Shaping a helical minibinder to a bacterial protein surface

A binder at this site has to cover a greasy patch of helix while accommodating the charges of both signs around it. The target is a putative nucleic acid-binding protein from Alphaproteobacteria, possibly a single domain of it, and the binder is a 75-residue miniprotein. All structures and changes in binding described here come from computation, not measurement.

Target sequence: MTRVPLDSNILIYAEIEPDSEKGIRSADLILRVARDGVLPVQVLGEFLRFVQRRFPNALDEAIRQARLYQSVFITPPTTEAIINRASGLARAHHLQFWDCVVCASSAGAGATALLTEDMQDGRTLDGLRLINPFDAANTKSIDDLLVG

Starting binder: MTVEEVKEKLETALELAERLIEKIEELERELAAESSGVDREDLRRDIEFNKRMLQFIHELIVEYRQFLRERGESV

Predicted starting complex, target first:
């Protein structure tokens, strides 16, 4: 079974813009990866912080949704080992630190790809292929990844 | 996972299932009252999403109960 981590923007689109093209795509991705999907604790935190800042009236519902995701998904914690691994990635690749935490947590959970809009599509980082799920050119790659 | 951890996860899963059922019922009432074709399709997607999540939660409940029964716990 393939473990596929999701970035916080996927949760945000599904929660905040559910009827938009990206929202519909995000909800579909969430369902396709469920039970084998990976949501690092860092991603849940980023999701809730974004809602807290930008859509505070939606925070209570977002918290309820995050509890659902925590029950359904694999949610690797941010451990000391993950911080150390992320620090190495941040130094070696000159990347934003929290992005490195997401990558390290995802790789530590056994993933080989990460679905994300915000990092360079097609790059390999810490053994993860970074794939923008909102780019139509990646449809086949994502379908192949999620076959199972 | 320990017996106590699974008991906590089961309690959480049962609460989440109840909330999902209530949400689905609310959405179904909204769909019954909605006449716009676009808005009806939006509601149908939301209902389907929540039904799929409920299915996942029900599968977890079954697994947690089996785990506890195998270890002599009443569930």
């Amino acid at each position: 079974m393939t473990r596929v981590p999701l970035d916080s923007n996927i949760l945000i689109y599904a929660e905040i813009e559910p009827d938009s093209e990206k929202g519909i795509r995000s909800a579909d991705l969430i369902l396709r990866v469920a039970r084998d999907g990976v949501l690092p604790v860092q991603v849940l935190g980023e999701f809730l912080r974004f809602v807290q800042r930008r859509f505070p009236n939606a925070l209570d519902e977002a918290i309820r949704q995050a509890r659902l995701y925590q029950s359904v998904f694999i949610t690797p914690p941010t451990t000391e080992a993950i911080i150390n691994r992320a620090s190495g990635l941040a130094r070696a690749h000159h990347l934003q630190f929290w992005d490195c935490v997401v990558c390290a947590s995802s790789a530590g959970a056994g993933a080989t790809a990460l679905l994300t809009e915000d990092m360079q599509d097609g790059r390999t980082l810490d053994g993860l292929r970074l794939i923008n799920p909102f780019d139509a050119a990646n449809t086949k790659s994502i379908d192949d990844l999620l076959v199972g | 996972m320990t017996v106590e951890e699974v008991k906590e996860k089961l309690e959480t899963a049962l609460e989440l299932a109840e909330r999902l059922i209530e949400k689905i019922e609310e959405l179904e009432r909204e769909l019954a009252a909605e006449s716009s074709g676009v808005d009806r399709e939006d509601l149908r997607r939301d209902i389907e999403f929540n039904k799929r999540m409920l299915q996942f939660i029900h599968e977890l409940i079954v697994e947690y109960r089996q785990f506890l029964r195998e270890r002599g716990e009443s569930v």

The binder begins with two helices against the target. From the first, Leu16 and Leu20 rest on target Leu68, while Glu15 pairs with target Arg67. The second runs from target Asp19, across Leu31, to Arg35 and Val72. Each variant is made from the current lead and compared with it.

Upon p.Glu48Tyr, the complex is predicted to form more readily. Glu48, on the binder's second helix, has no stable partner, whereas the tyrosine lies against target Leu31. An aromatic ring plausibly covers that leucine better than a carboxylate can. This variant becomes the current lead.

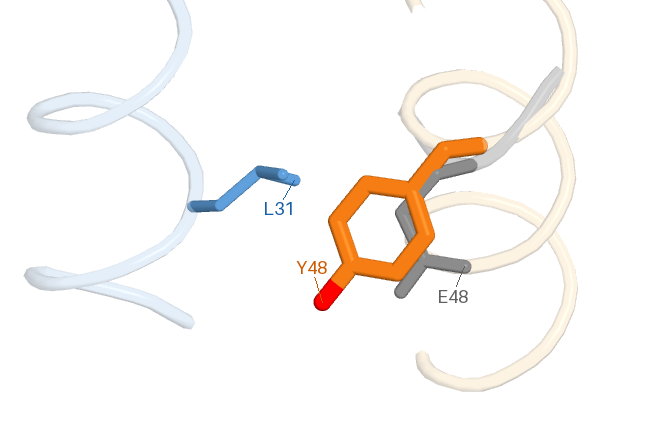
The p.Glu48Tyr substitution beside target Leu31, with the old side chain gray, the new one orange and target residues blue. Throughout, dashed lines are the polar contacts of just the one model drawn; the text goes by what most predictions agree on, which may be fewer bonds.

Once p.Leu16Phe + p.Arg45Pro is introduced, the modelled interaction weakens sharply, and the binder cannot be placed reliably. In the lead, Leu16 touches target Leu68, and Arg45 forms a salt bridge with target Asp19 while leaning on Ile24. Proline removes that charge and tends to break helices, and phenylalanine may crowd its site. Either could be responsible.

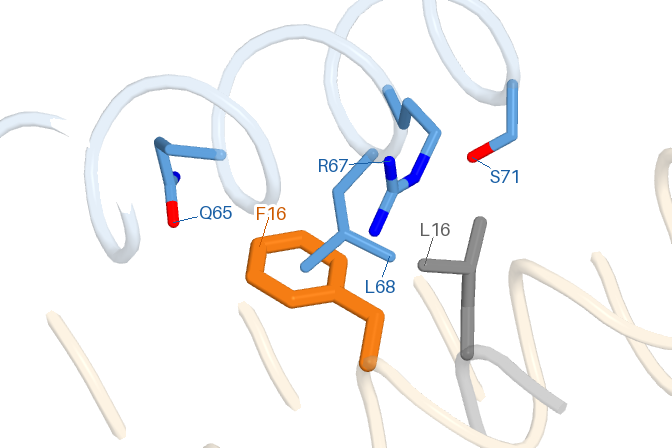
The p.Leu16Phe substitution near target Gln65, Arg67, Leu68 and Ser71.

The next entry, p.Phe49Leu, is a large predicted regression from the current lead. Phe49 sits midway along the second helix, against target Ala27, Ile30 and Leu31. The leucine variant has no dependable bound structure, which suggests that a smaller aliphatic group cannot stand in for the ring.

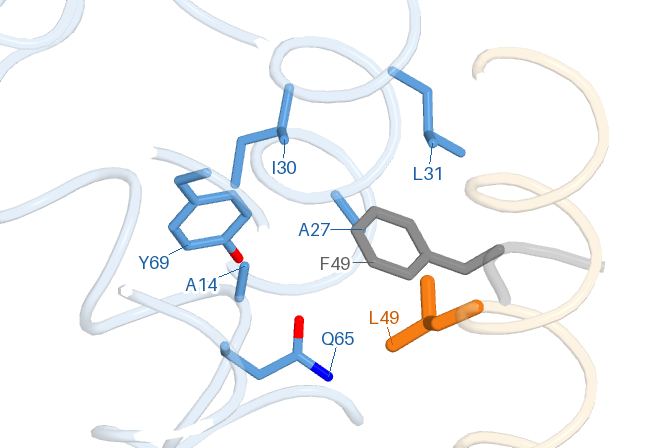
The p.Phe49Leu substitution with target Ala27, Ile30, Leu31 and their neighbours.

Think of p.Arg19Lys + p.Lys23Met as a severe downgrade to predicted binding. On the first helix, binder Arg19 lies near the like charge of target Arg67, and Lys23 pairs with target Glu61. Lysine keeps the first charge, while methionine gives up the salt bridge. That loss is a reasonable suspect, but the changes come together and leave no clear binding geometry to inspect.

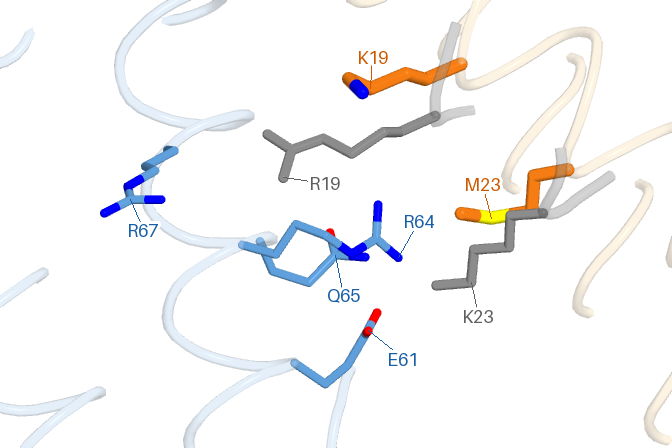
The p.Arg19Lys + p.Lys23Met pair near target Glu61, Arg64, Gln65 and Arg67.

With p.Arg52Phe, the complex is expected to form far less readily. Binder Arg52 lies on target Leu31, so phenylalanine looks chemically suitable, yet the variant finds no convincing placement. A rigid ring may be hard to fit a turn away from the binder's Tyr48 and Phe49, though the contacts do not establish this.

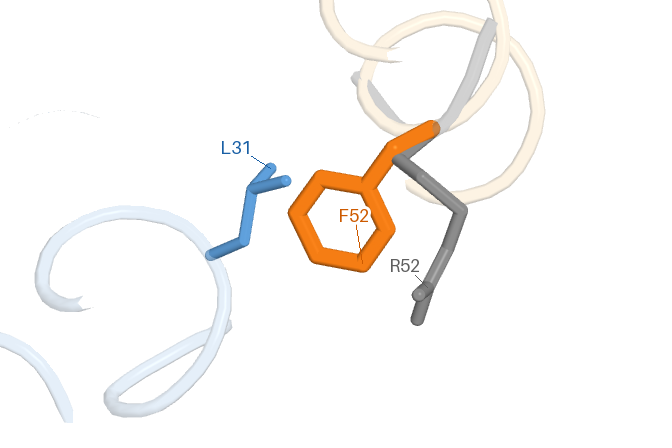
The p.Arg52Phe variant laid onto the earlier design's pose, beside target Leu31.

When p.Asp42Thr goes in, the predicted interaction persists essentially unaltered. Asp42, early in the binder's second helix, presses against the like charge of target Asp19. Threonine removes the charge but only grazes that residue, so relief from repulsion may be offset by lost contact. The lead is retained.

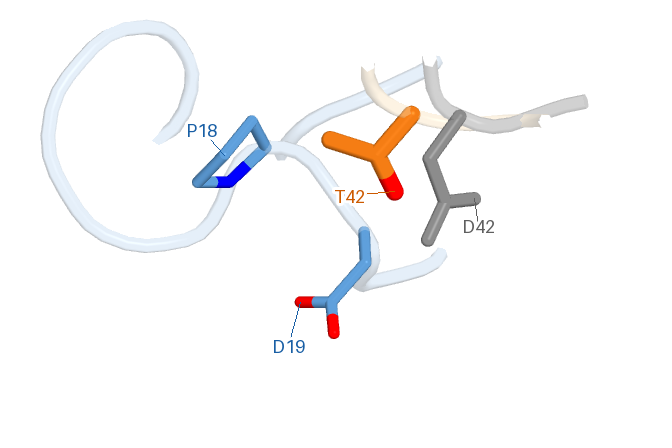
The p.Asp42Thr substitution beside target Pro18 and Asp19.

For p.Glu59Gln, the prediction is a steep regression from the current lead. Glu59, late in the second helix, forms a salt bridge with target Arg35. Glutamine has nearly the same shape but is neutral, and the bound arrangement becomes uncertain. The charge itself appears to matter.

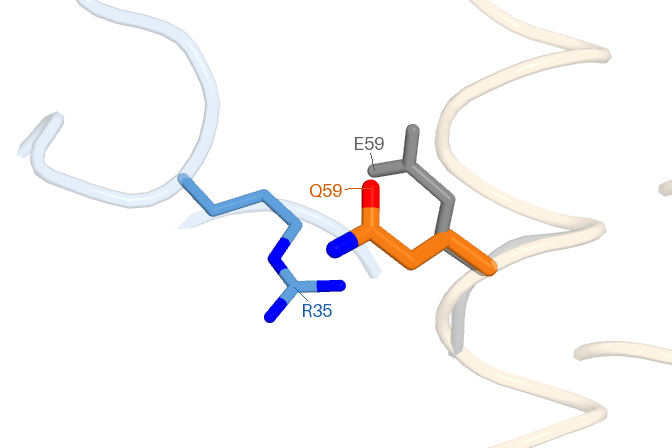
The p.Glu59Gln variant superposed on the earlier design's pose, with target Arg35.

Consider p.Glu63Val a major downgrade to computed binding. Binder Glu63, a turn further along, also pairs with target Arg35. Valine is short, uncharged and poorly suited to helices, and no trustworthy complex emerges. Both the missing salt bridge and the branched side chain could contribute.

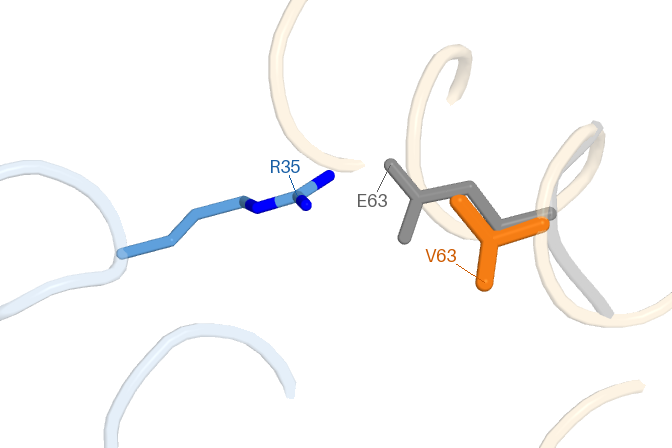
The p.Glu63Val variant overlaid on the earlier design's pose, with target Arg35.

Upon p.Leu60Ala + p.Glu63Met, the modelled complex forms less readily. Binder Leu60 and Glu63 both engage target Arg35 in the lead. Afterwards, alanine merely brushes target Ser71 and methionine has no lasting partner. The setback is milder than with valine at 63, so losing that salt bridge is probably not the whole explanation for the earlier collapse. Neither change is kept.

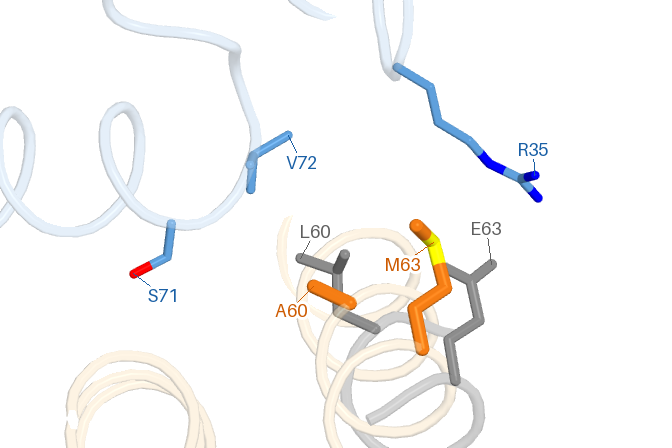
The p.Leu60Ala + p.Glu63Met pair near target Arg35, Ser71 and Val72.

Once p.Arg19Lys + p.Arg45Tyr is introduced, the predicted interaction weakens greatly, leaving the binder's position unresolved. Lysine preserves the positive charge near target Arg67, and tyrosine cannot reproduce the salt bridge from Arg45 to target Asp19. Each of these binder positions has now figured in two heavily penalized pairs, but neither has been changed alone.

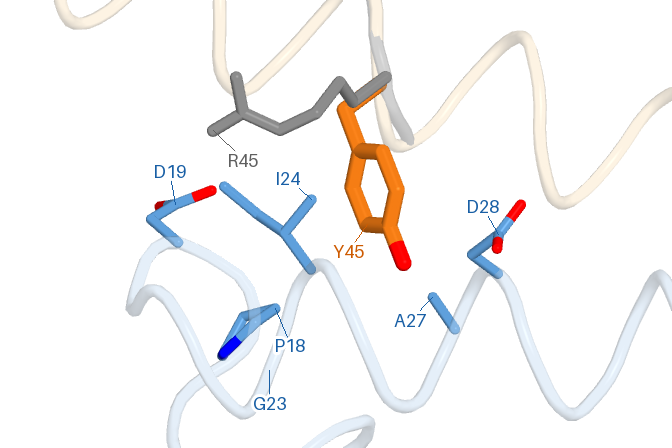
The p.Arg45Tyr substitution, with the variant laid onto the earlier design's pose, near target Pro18, Asp19 and Ile24.

The entry p.Arg19Trp + p.Arg52Val is a predicted improvement on the current lead. Tryptophan removes the like charge near target Arg67 and lies along target Arg64 and Gln65, whose long side chains offer a surface for a broad ring. Valine keeps the contact with target Leu31 using less bulk. Elsewhere, binder Leu60 gains target Ser71 and Ile57 leaves target Val72. The credit cannot be divided, and both substitutions pass into the new lead.

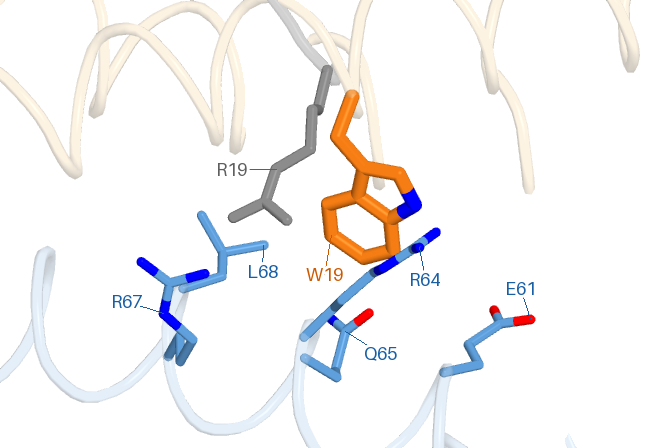
The p.Arg19Trp substitution among target Glu61, Arg64, Gln65, Arg67 and Leu68.

Think of p.Phe49Met as a downgrade to predicted binding. Methionine reaches the same target residues as phenylalanine, Ala27, Ile30 and Leu31, so the identity of the partners does not explain the loss. A flexible chain may fill this space less snugly than a flat ring. Phe49 stays.

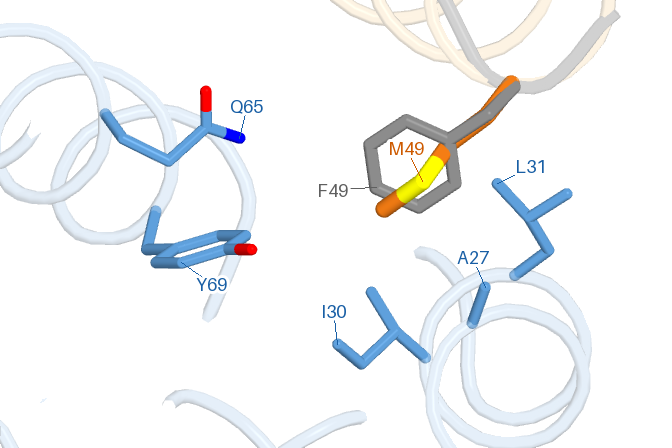
The p.Phe49Met substitution against target Ala27, Ile30 and Leu31.

With p.Phe49Ile, the complex is expected to form less readily. Isoleucine holds on to target Ala27 and Leu31 but no longer reaches Ile30. Together with leucine and methionine, it suggests that binder position 49 needs the size and shape of the ring as well as hydrophobicity.

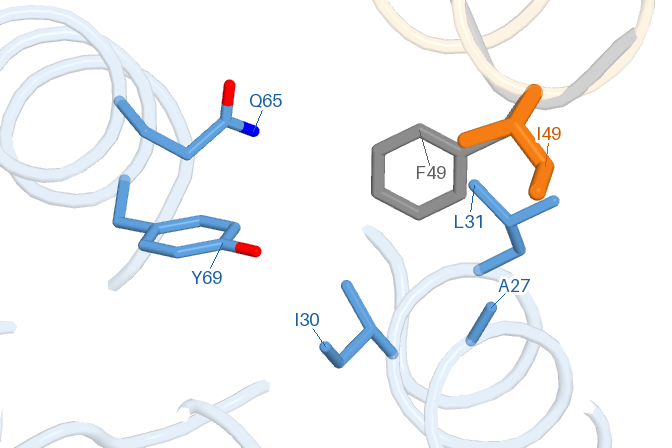
The p.Phe49Ile substitution against target Ala27, Ile30 and Leu31.

After p.Arg65Lys, the computed interaction remains about the same. Binder position 65, on the second helix, makes no persistent contact with the target as either residue. A charge-preserving swap away from the interface has little to act on, and it is not carried forward.

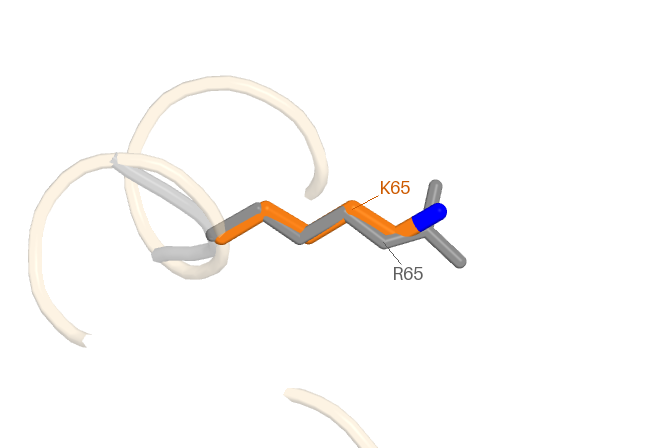
The p.Arg65Lys substitution, with no target residue close enough to be drawn.

For p.Asp42Asn + p.Asp46His, the prediction is an improvement on the current lead. Asparagine stays against target Asp19 without the repelling charge. Binder Asp46 has no regular partner, but histidine there rests on target Pro18 and hydrogen-bonds to Asp19. On the first helix, Thr12 also gains a hydrogen bond to target Arg67. Since threonine at 42 makes little difference, neutralizing that position is probably not sufficient, although neither new residue is tested alone. The pair joins the lead.

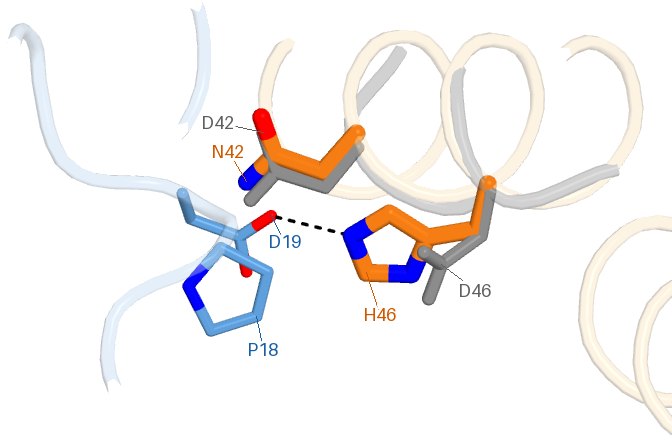
The p.Asp42Asn + p.Asp46His pair beside target Pro18 and Asp19.

Consider p.Met53Ala + p.Leu60Phe a large downgrade to modelled binding. On the second helix, Met53 lies against target Leu68, which alanine hardly reaches. Phenylalanine at 60 trades target Ser71 for Val72, while binder Phe56 loses Val72 and Thr12 loses its bond to target Arg67. A gap in one place and extra bulk in another may together unseat the helices. The lead stands.

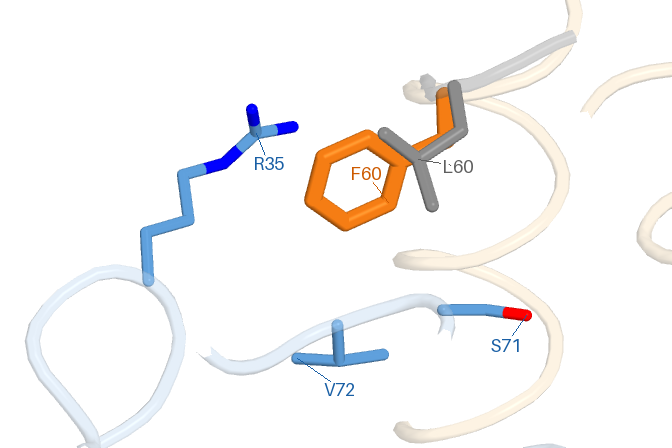
The p.Leu60Phe substitution near target Arg35, Ser71 and Val72.

Upon p.Leu16Ala + p.Trp19His, the complex is predicted to form less readily. Binder Leu16 covers target Arg67 and Leu68, whereas alanine only skims Leu68 and Ser71. Histidine keeps target Arg64 and hydrogen-bonds to Glu61, but gives up the tryptophan's contacts with Gln65 and Leu68. Binder Asn42 gains a hydrogen bond to target Asp19 and Met53 reaches target Tyr69 and Val72, while Thr12 lets go of Arg67. The gains apparently fail to repay the thinner packing of the first helix, so the pair is dropped.

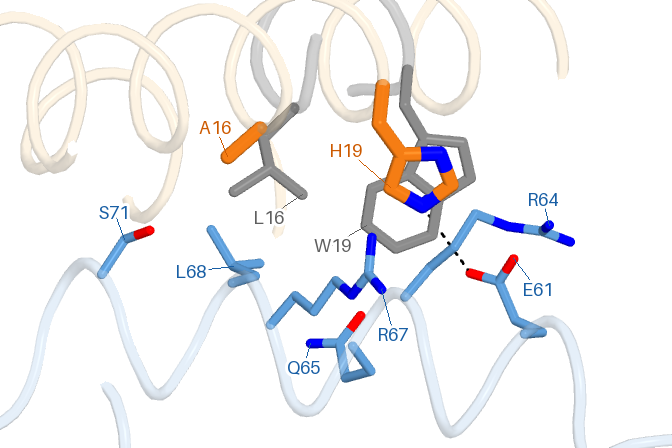
The p.Leu16Ala + p.Trp19His pair near target Glu61, Arg64, Gln65, Arg67 and Leu68.

Once p.Phe49Met is introduced again, now alongside Asn42 and His46, the predicted interaction weakens. Methionine still touches target Ala27, Ile30 and Leu31, so the contacts again offer no explanation. The preference for phenylalanine holds in both backgrounds.

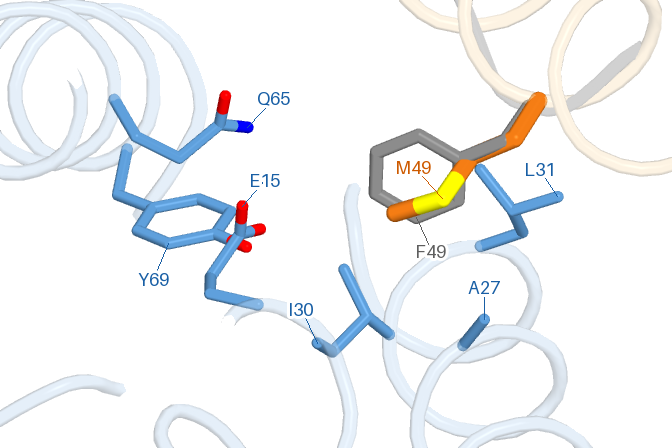
The p.Phe49Met substitution in the later lead, with target Ala27, Ile30 and Leu31.

The best design overall carries p.Arg19Trp + p.Asp42Asn + p.Asp46His + p.Glu48Tyr + p.Arg52Val. It is predicted to bind far better than the starting design, with a confidently modelled interface.

Final binder: MTVEEVKEKLETALELAEWLIEKIEELERELAAESSGVDRENLRRHIYFNKVMLQFIHELIVEYRQFLRERGESV

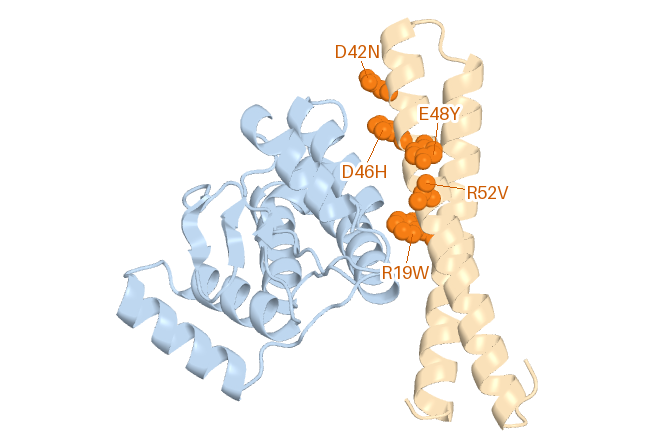
The whole final complex, with the target pale blue, the binder pale orange and side chains that differ from the start as orange spheres.

The predictions favor a hydrophobic centre with closely fitted side chains. Binder position 49 prefers phenylalanine against target Ala27, Ile30 and Leu31, with tyrosine at 48 adding cover on Leu31. Valine is accommodated at 52, where phenylalanine is best avoided. Around target Leu68, the favored arrangement has Leu16, Leu20, Met53 and Ile57, with Trp19 extending over target Arg64 and Gln65. Binder Phe56 and Leu60 continue the packing toward target Val72 and Ser71. Shrinking residues in this region fares poorly, though that evidence comes from paired substitutions.

At the rim, the predictions favor complementary charges and hydrogen bonds. Target Arg35 is best met by glutamates at binder positions 59 and 63, the clearest polar preferences. Target Asp19 is served by Arg45 with Asn42 and His46, target Glu61 by Lys23, and target Arg67 by Glu15 and Thr12, although these are not individually established. The changes to avoid are those that give up the salt bridges, put proline in the binding helix, or replace the ring at 49 with an aliphatic chain.